# Fitting an antibody to a bacterial cupin

The site on this bacterial cupin type-2 domain-containing protein poses a mixed chemical problem. Aromatic rings and other nonpolar groups lie close to charged side chains and exposed backbone, so a binder must cover greasy surface without stranding polar groups away from water. Every structure and binding outcome here is predicted rather than measured.

Target sequence: MELKHFPAVDAVTFDSDKVKGVSGRVLIGKDDGAGHFCMRLFEIEPGGYTPRHSHDWEHEMFFHQGEGEVLGNGAWNAVRPGSVIYMPGGEEHQIRNTGTTPLVVVCLVPSFAPEM

Starting antibody Fv: VH: EVQLLESGGGLVQPGGSLRLSCAASGFLLNQYDMSWVRQAPGKGLEWVSSILAFTDLEYYADSVKGRFTISRDNSKNTLYLQMNSLRAEDTAVYYCARIKELRNKLFGYFDVWGQGTTVTVSS VL: QAVLTQPASLSASPGASASLTCTLRSGISVGDYYIYWYQQKPGSPPQYLLRYYSDSNKQQGSGVPSRFSGSKDASANAGILLISGLQSEDEADYYCMINHGNATVFGGGTKLTVL

Predicted structure:
């Protein structure tokens, strides 16, 4: 059994023209013996956003904290604590923080996807 | 067995262009961060560029920013380096390398290297 | 100012030990970095040897003999590759590497001669 407290897990900060105010953590993945899914956590600062992109693997997302919007099906959709999303492979998506506090999202991807 | 094979090197005049290719076998290119590393004759290693697998974010050494573009074609399992506005100091052996990630670090280390392809920029 | 500085050459006798240094420039601290080491023999691409962050956070490359080890000298702001029991096949170029900001940075390399 692996038990962690997510603020104690090291984060990587992304710095690029395509991303703003985002840090990411692999919480549970292959190195923990997880063979089917990878659990990541992202924190997005107010006014921040993830890259706008698509890829072959799906996401399952749970919004833990904060308020923002997710691009899906060609439109922006509001999210808040307790929002859940299935994002199919191939669908263009982006997350942005439209609120005033950090937007915190748990994101699951298949184990064959890159963990970060 | 995991292999990387570079191609596309050659002799080119200053100001010219060249596209290098790196064919990957034994693994899927879209699952690993990838890099180009070069070595001028009789000199040390110099990192050139990396591309992240998940986000396709691209990173470049200052010496090549605005002139070189890293890209990949996942359907061909091939990494590319487009080199424009070439200079004499770009003369080197160019290695393709696979990045083995350390968890929660932006970059890791190079666990698989190709044999390299030689680029000579000479007038 | 180069980010990583390595001596250009080092000589040592067979059976002895060699200590290869990789000094970080002022303004950054060796304690904050994984120090990666690569070996390159003439006509071949580099090969990964090992990485060192601390005694509890280090990793030997696959097939790399245990006589290769890493450490740090905080007072010199340097990473160290120790090669004990030197053999003639250890004659090679050795590069250190760190990831710094949005870049990967190599040292200039040290040519180790075993004589």

Antibody residues carry H: or L: for the heavy or light chain, and target residues have no prefix. Numbering runs sequentially along each chain, not by an antibody scheme. Each round modifies the parent, the best design so far.

## Round 1: H:E101R

H:E101, in CDR-H3, only grazes M116. With arginine in its place, the antibody is predicted to bind more tightly, and this variant becomes the parent.

H:R101 lies against M116 and hydrogen bonds to its backbone, while CDR-H2 contacts shift. The gain may come from these contacts or from removing a negative charge near the target's acidic end.

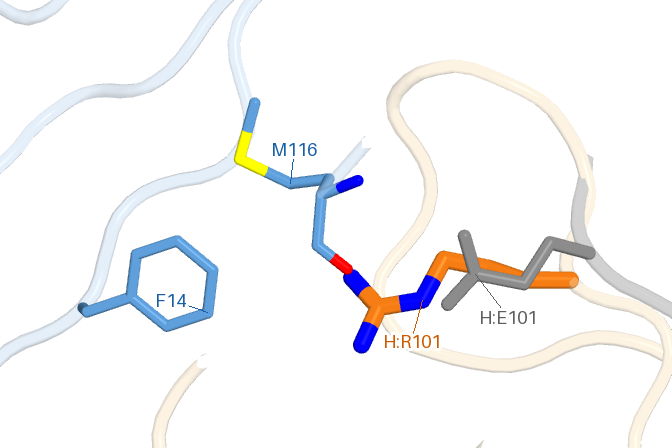
H:E101R with F14 and M116, showing the old side chain in gray, the new one in orange and target residues in blue. These views use one predicted model apiece and draw its polar contacts as dashes; a bond that most other predictions lack is treated as absent in the text.

## Round 2: H:Q31Y and H:R103Y

H:Q31, in CDR-H1, rests on F112. H:R103, in CDR-H3, touches V26 and forms salt bridges with D31, D32 and E115, despite the like charge of nearby K4. The double tyrosine variant is predicted to bind far more weakly and is set aside.

No reliable pose emerges. Losing arginine's charge beside three carboxylates is a plausible cause, though the two substitutions cannot be separated.

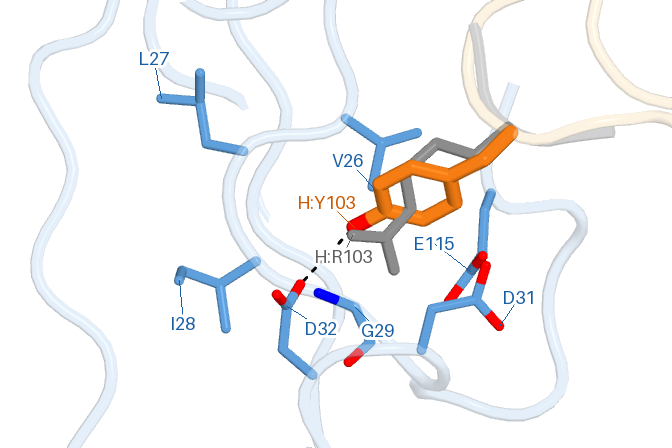
H:R103Y with V26, D31, D32 and E115.

## Round 3: H:Q31W and H:N104W

Tryptophan replaces both H:Q31, beside F112, and H:N104, a CDR-H3 residue that hydrogen bonds to the backbone of D10 and V26. Predicted binding is much weaker, so the parent stays.

The complex cannot be modelled with confidence. A bulky indole probably cannot reproduce asparagine's backbone bonds, but either substitution could be responsible.

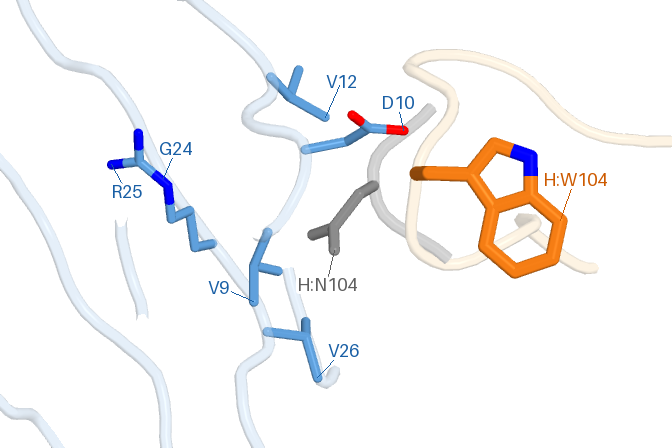
H:N104W laid onto the parent's pose, near D10, R25 and V26.

## Round 4: H:Q31N

This substitution keeps the amide of H:Q31, which contacts F112, but shortens its reach by one carbon. The variant is predicted to bind more weakly and is dropped.

H:N31 only brushes F112 and P114, and neighboring H:N30 loses W57. Glutamine's extra length seems to help seat the loop.

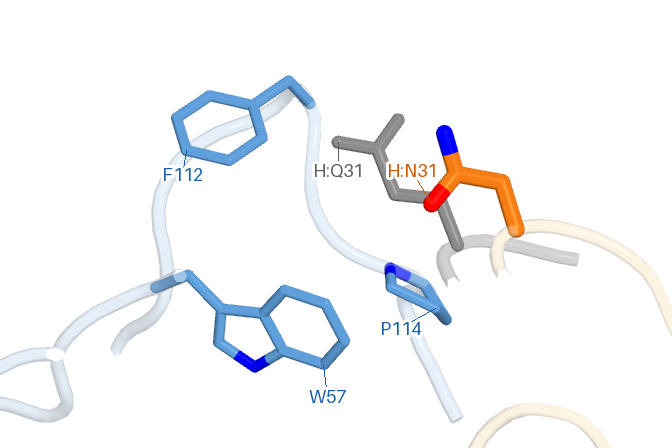
H:Q31N with W57, F112 and P114.

## Round 5: H:N30F

In the parent, H:N30 of CDR-H1 leans on W57. Phenylalanine here gives tighter predicted binding and is carried forward.

The ring reaches both W57 and F112, and CDR-H2 contacts rearrange again. An aromatic side chain likely suits this pair of target rings better than a small polar amide does.

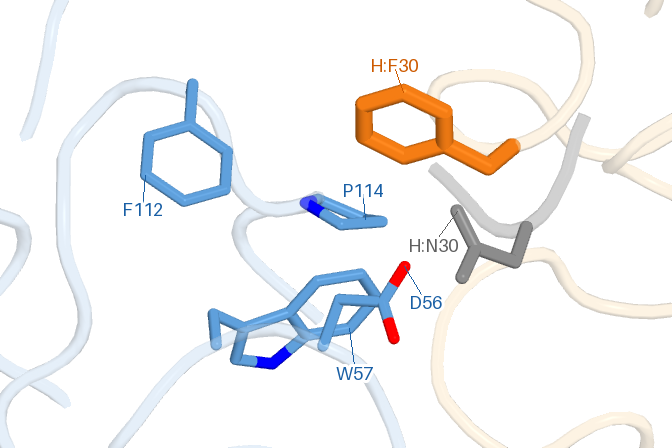
H:N30F with D56, W57, F112 and P114.

## Round 6: H:K105A

H:K105, in CDR-H3, makes only glancing contact with D10 and V12. Trimmed to alanine, the antibody is predicted to bind far more weakly, and lysine is retained.

There is no dependable pose, and such light contacts do not explain so large a loss. Attraction to D10 or support for the loop's shape may be involved.

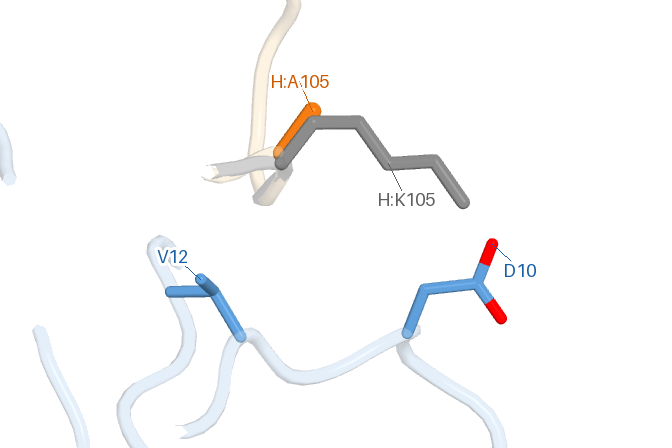
H:K105A beside D10 and V12.

## Round 7: H:T55G and H:R101A

H:T55, in CDR-H2, sits against P51, while H:R101 touches M116 and bonds to its backbone. With both side chains cut back, the design is predicted to bind more tightly and becomes the parent.

H:G55 skims K18, P51 and H53, and H:A101 has no lasting contact. H:F30 gains P114, and H:F54 trades R40, H53 and H55 for F14 and F42. Glycine may let CDR-H2 settle differently, while alanine still avoids the original negative charge. Neither can be credited alone.

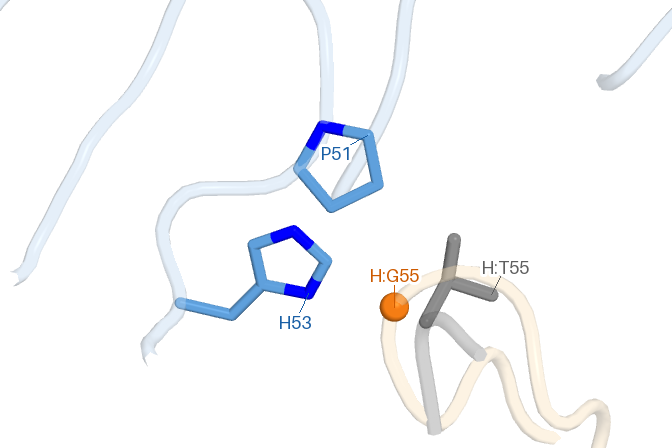
H:T55G beside P51 and H53.

## Round 8: H:F54L

H:F54, in CDR-H2, now nestles among F14, F42, P51 and M116. Leucine weakens predicted binding, so the parent stands.

H:L54 keeps F14 and M116 but misses F42 and P51. Nonpolar character alone appears insufficient, as the broader ring spans more of this pocket.

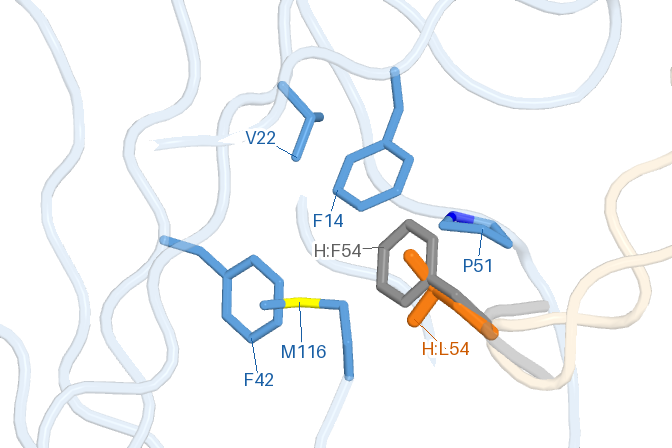
H:F54L among F14, F42, P51 and M116.

## Round 9: H:N104F

H:N104 fits against D10, R25 and V26, bonding to the backbone of D10 and V26. The phenylalanine variant is predicted to bind far more weakly and is discarded.

The ring touches only D10, and the hydrogen bonds vanish. This lone substitution suggests that the amide's pairing with target backbone matters more than added nonpolar surface.

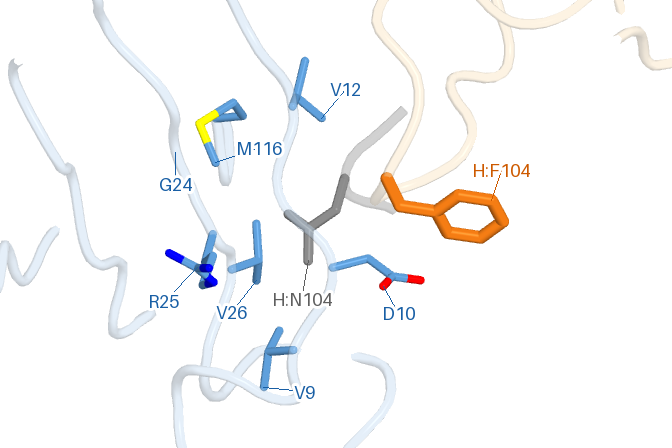
H:N104F with D10, R25 and V26.

## Round 10: L:N102Y

L:N102, in CDR-L3, lies at the edge of contact with D15. Tyrosine leaves predicted binding about the same, and the parent is kept.

L:Y102 rests on D15 and hydrogen bonds to the backbone of T13, while H:L57 loses P51. New contacts need not bring a net gain, perhaps because losses elsewhere offset them.

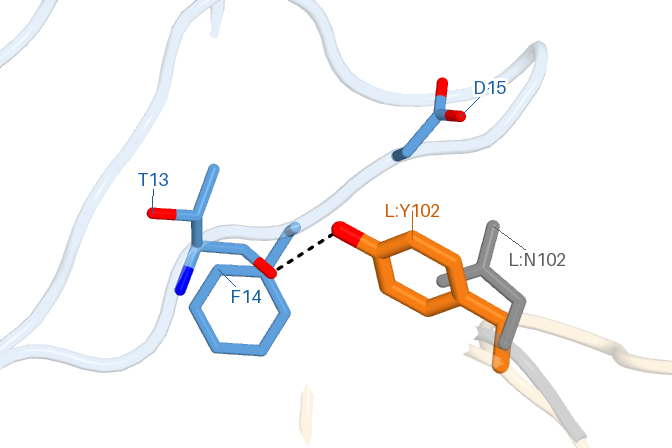
L:N102Y with T13, F14 and D15.

## Round 11: H:L28P and H:L29F

Neither of these CDR-H1 leucines touches the target consistently. The pair of substitutions yields weaker predicted binding and is not adopted.

The new residues also stay clear of the target, so contacts do not explain the result. Proline's rigidity or phenylalanine's bulk might disturb the loop that presents H:F30 and H:Q31.

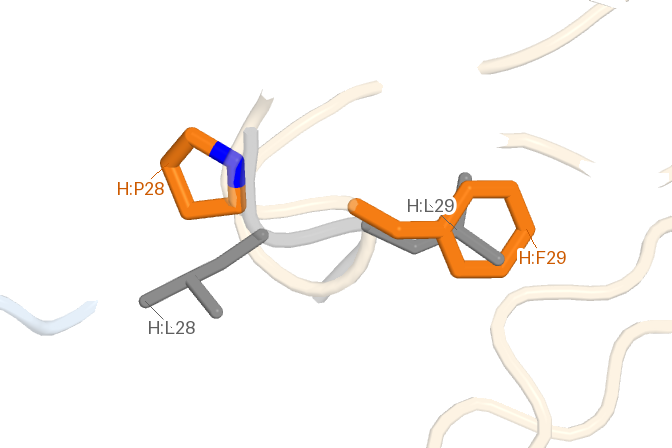
H:L28P and H:L29F, with no target residue close enough to draw.

## Round 12: H:Q31W and H:K105M

In the current parent, H:Q31 hydrogen bonds to the backbone of F112, and H:K105 forms a salt bridge with D10. Replacing both is predicted to weaken binding greatly, leaving the parent in place.

The variant's placement is uncertain. Methionine approximates lysine's length without its charge, and tryptophan lacks glutamine's amide, so either change could remove a useful polar link.

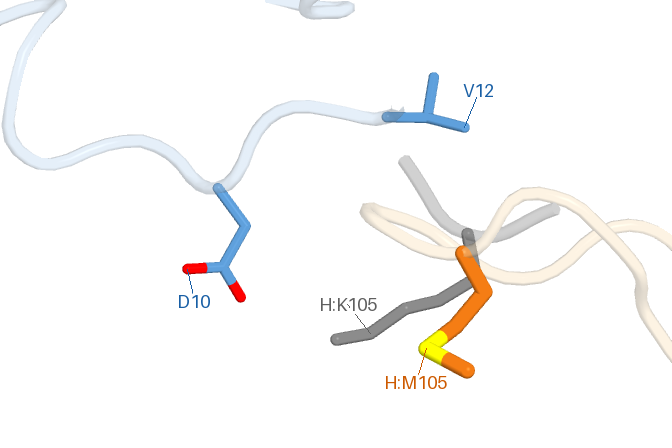
H:K105M laid onto the parent's pose, beside D10 and V12.

## Round 13: H:D56M and H:N104F

H:D56, in CDR-H2, scarcely reaches K18, whereas H:N104 holds the backbone of D10 and V26. This variant is expected to bind far more weakly and goes no further.

No convincing pose is found. H:N104F alone is very costly in round 9 and could account for the loss, leaving the effect of H:D56M unknown.

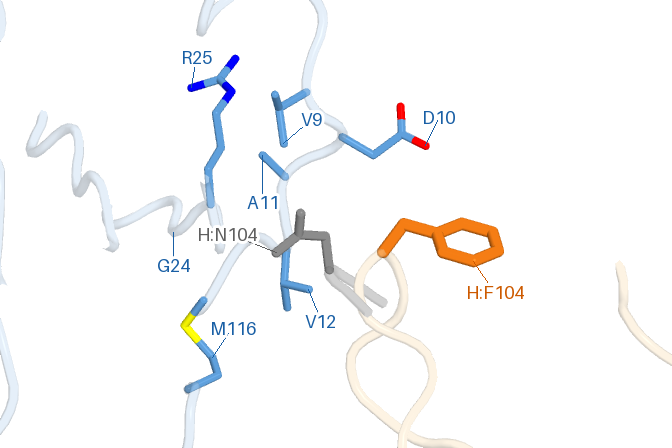
H:N104F with D10, V12 and R25.

## Round 14: H:F54I and H:F107Y

H:F54 contacts F14, F42, P51 and M116, while H:F107, in CDR-H3, has no regular target partner. Predicted binding weakens, and both phenylalanines stay.

H:I54 loses P51, and H:Y107 remains out of contact. The resemblance to round 8 suggests an underfilled pocket, though an indirect effect of tyrosine is possible.

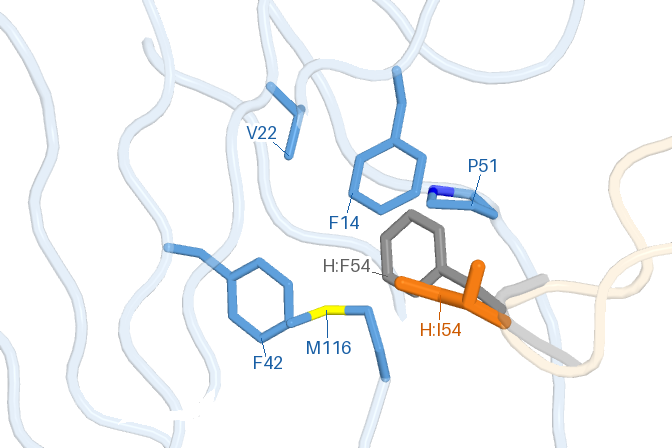
H:F54I among F14, F42, P51 and M116.

## Round 15: H:L57F and H:R103N

H:L57, in CDR-H2, touches F14, S16, K18, V19 and P51. H:R103 lies on V26 and pairs with D32 and E115. The resulting antibody is predicted to bind much more weakly, so neither substitution is kept.

Its binding geometry is unresolved. Lost salt bridges would echo round 2, but a larger ring might also crowd the surroundings of H:L57.

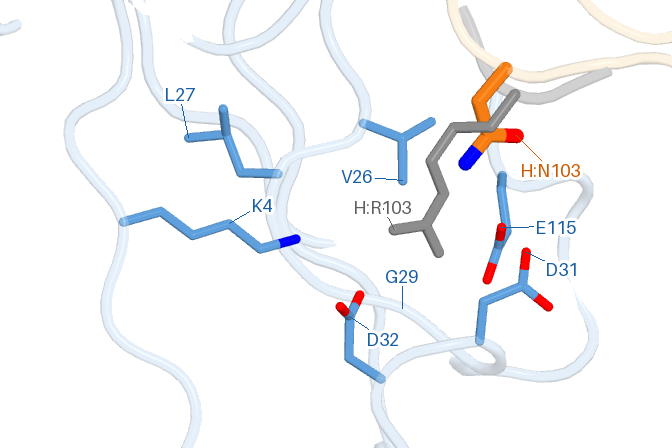
H:R103N laid onto the parent's pose, near K4, V26, D32 and E115.

## Round 16: H:N104P

Proline replaces the H:N104 amide that bonds to the backbone of D10 and V26. Predicted binding falls sharply, and the parent is unchanged.

H:P104 touches D10, A11 and V12 but makes no hydrogen bonds to them. As with phenylalanine, the missing amide is the likely cause, and proline may also distort the loop.

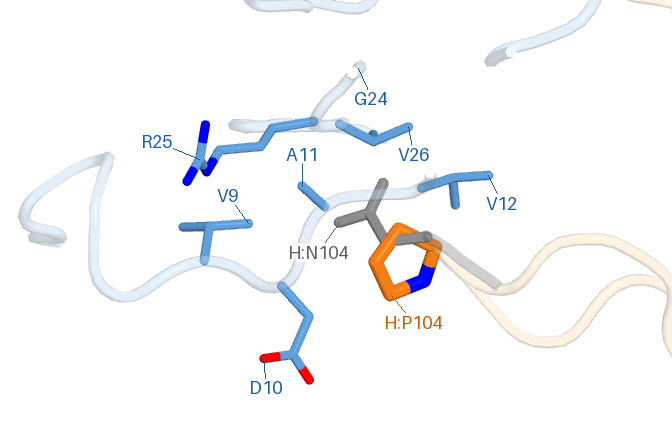
H:N104P with D10, A11, V12 and V26.

## The resulting design and what the target wants

The best design is the round 7 variant, which differs from the start by H:N30F, H:T55G and H:E101A. It is predicted to bind far more tightly than the starting antibody, with a confidently modelled interface.

Final sequence: VH: EVQLLESGGGLVQPGGSLRLSCAASGFLLFQYDMSWVRQAPGKGLEWVSSILAFGDLEYYADSVKGRFTISRDNSKNTLYLQMNSLRAEDTAVYYCARIKALRNKLFGYFDVWGQGTTVTVSS VL: QAVLTQPASLSASPGASASLTCTLRSGISVGDYYIYWYQQKPGSPPQYLLRYYSDSNKQQGSGVPSRFSGSKDASANAGILLISGLQSEDEADYYCMINHGNATVFGGGTKLTVL

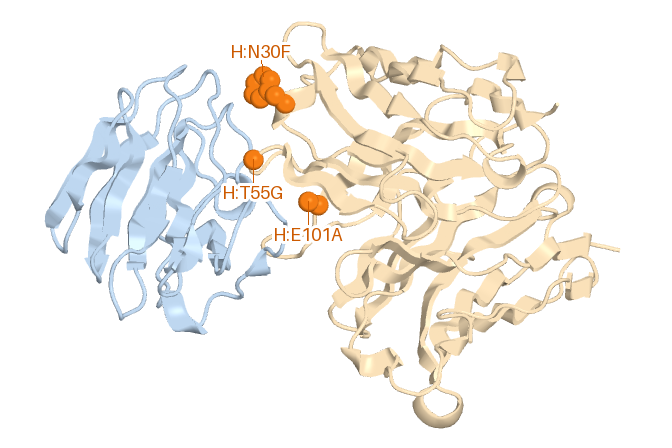
The final complex, with the target pale blue, the antibody pale orange and side chains that differ from the start as orange spheres.

The predictions favor a heavy-chain interface that combines nonpolar cover with specific polar links. Aromatic rings suit H:F30, against W57, F112 and P114, and H:F54, among F14, F42, P51 and M116. H:L52, H:A53, H:L57 and H:L106 add nonpolar contact around them.

Amides are favored at H:Q31 and H:N104, where they bond to target backbone. Positive charge appears to suit H:K105, facing D10, and H:R103, facing D32 and E115, although that arginine is never changed alone. Glycine at H:55 and alanine at H:101 are favored as a pair.

The predictions argue against replacing the H:N104 amide with a ring, shortening H:Q31, swapping H:F54 for a smaller branched side chain or stripping those positive charges. Even H:L28 and H:L29, which make no steady contact, call for care.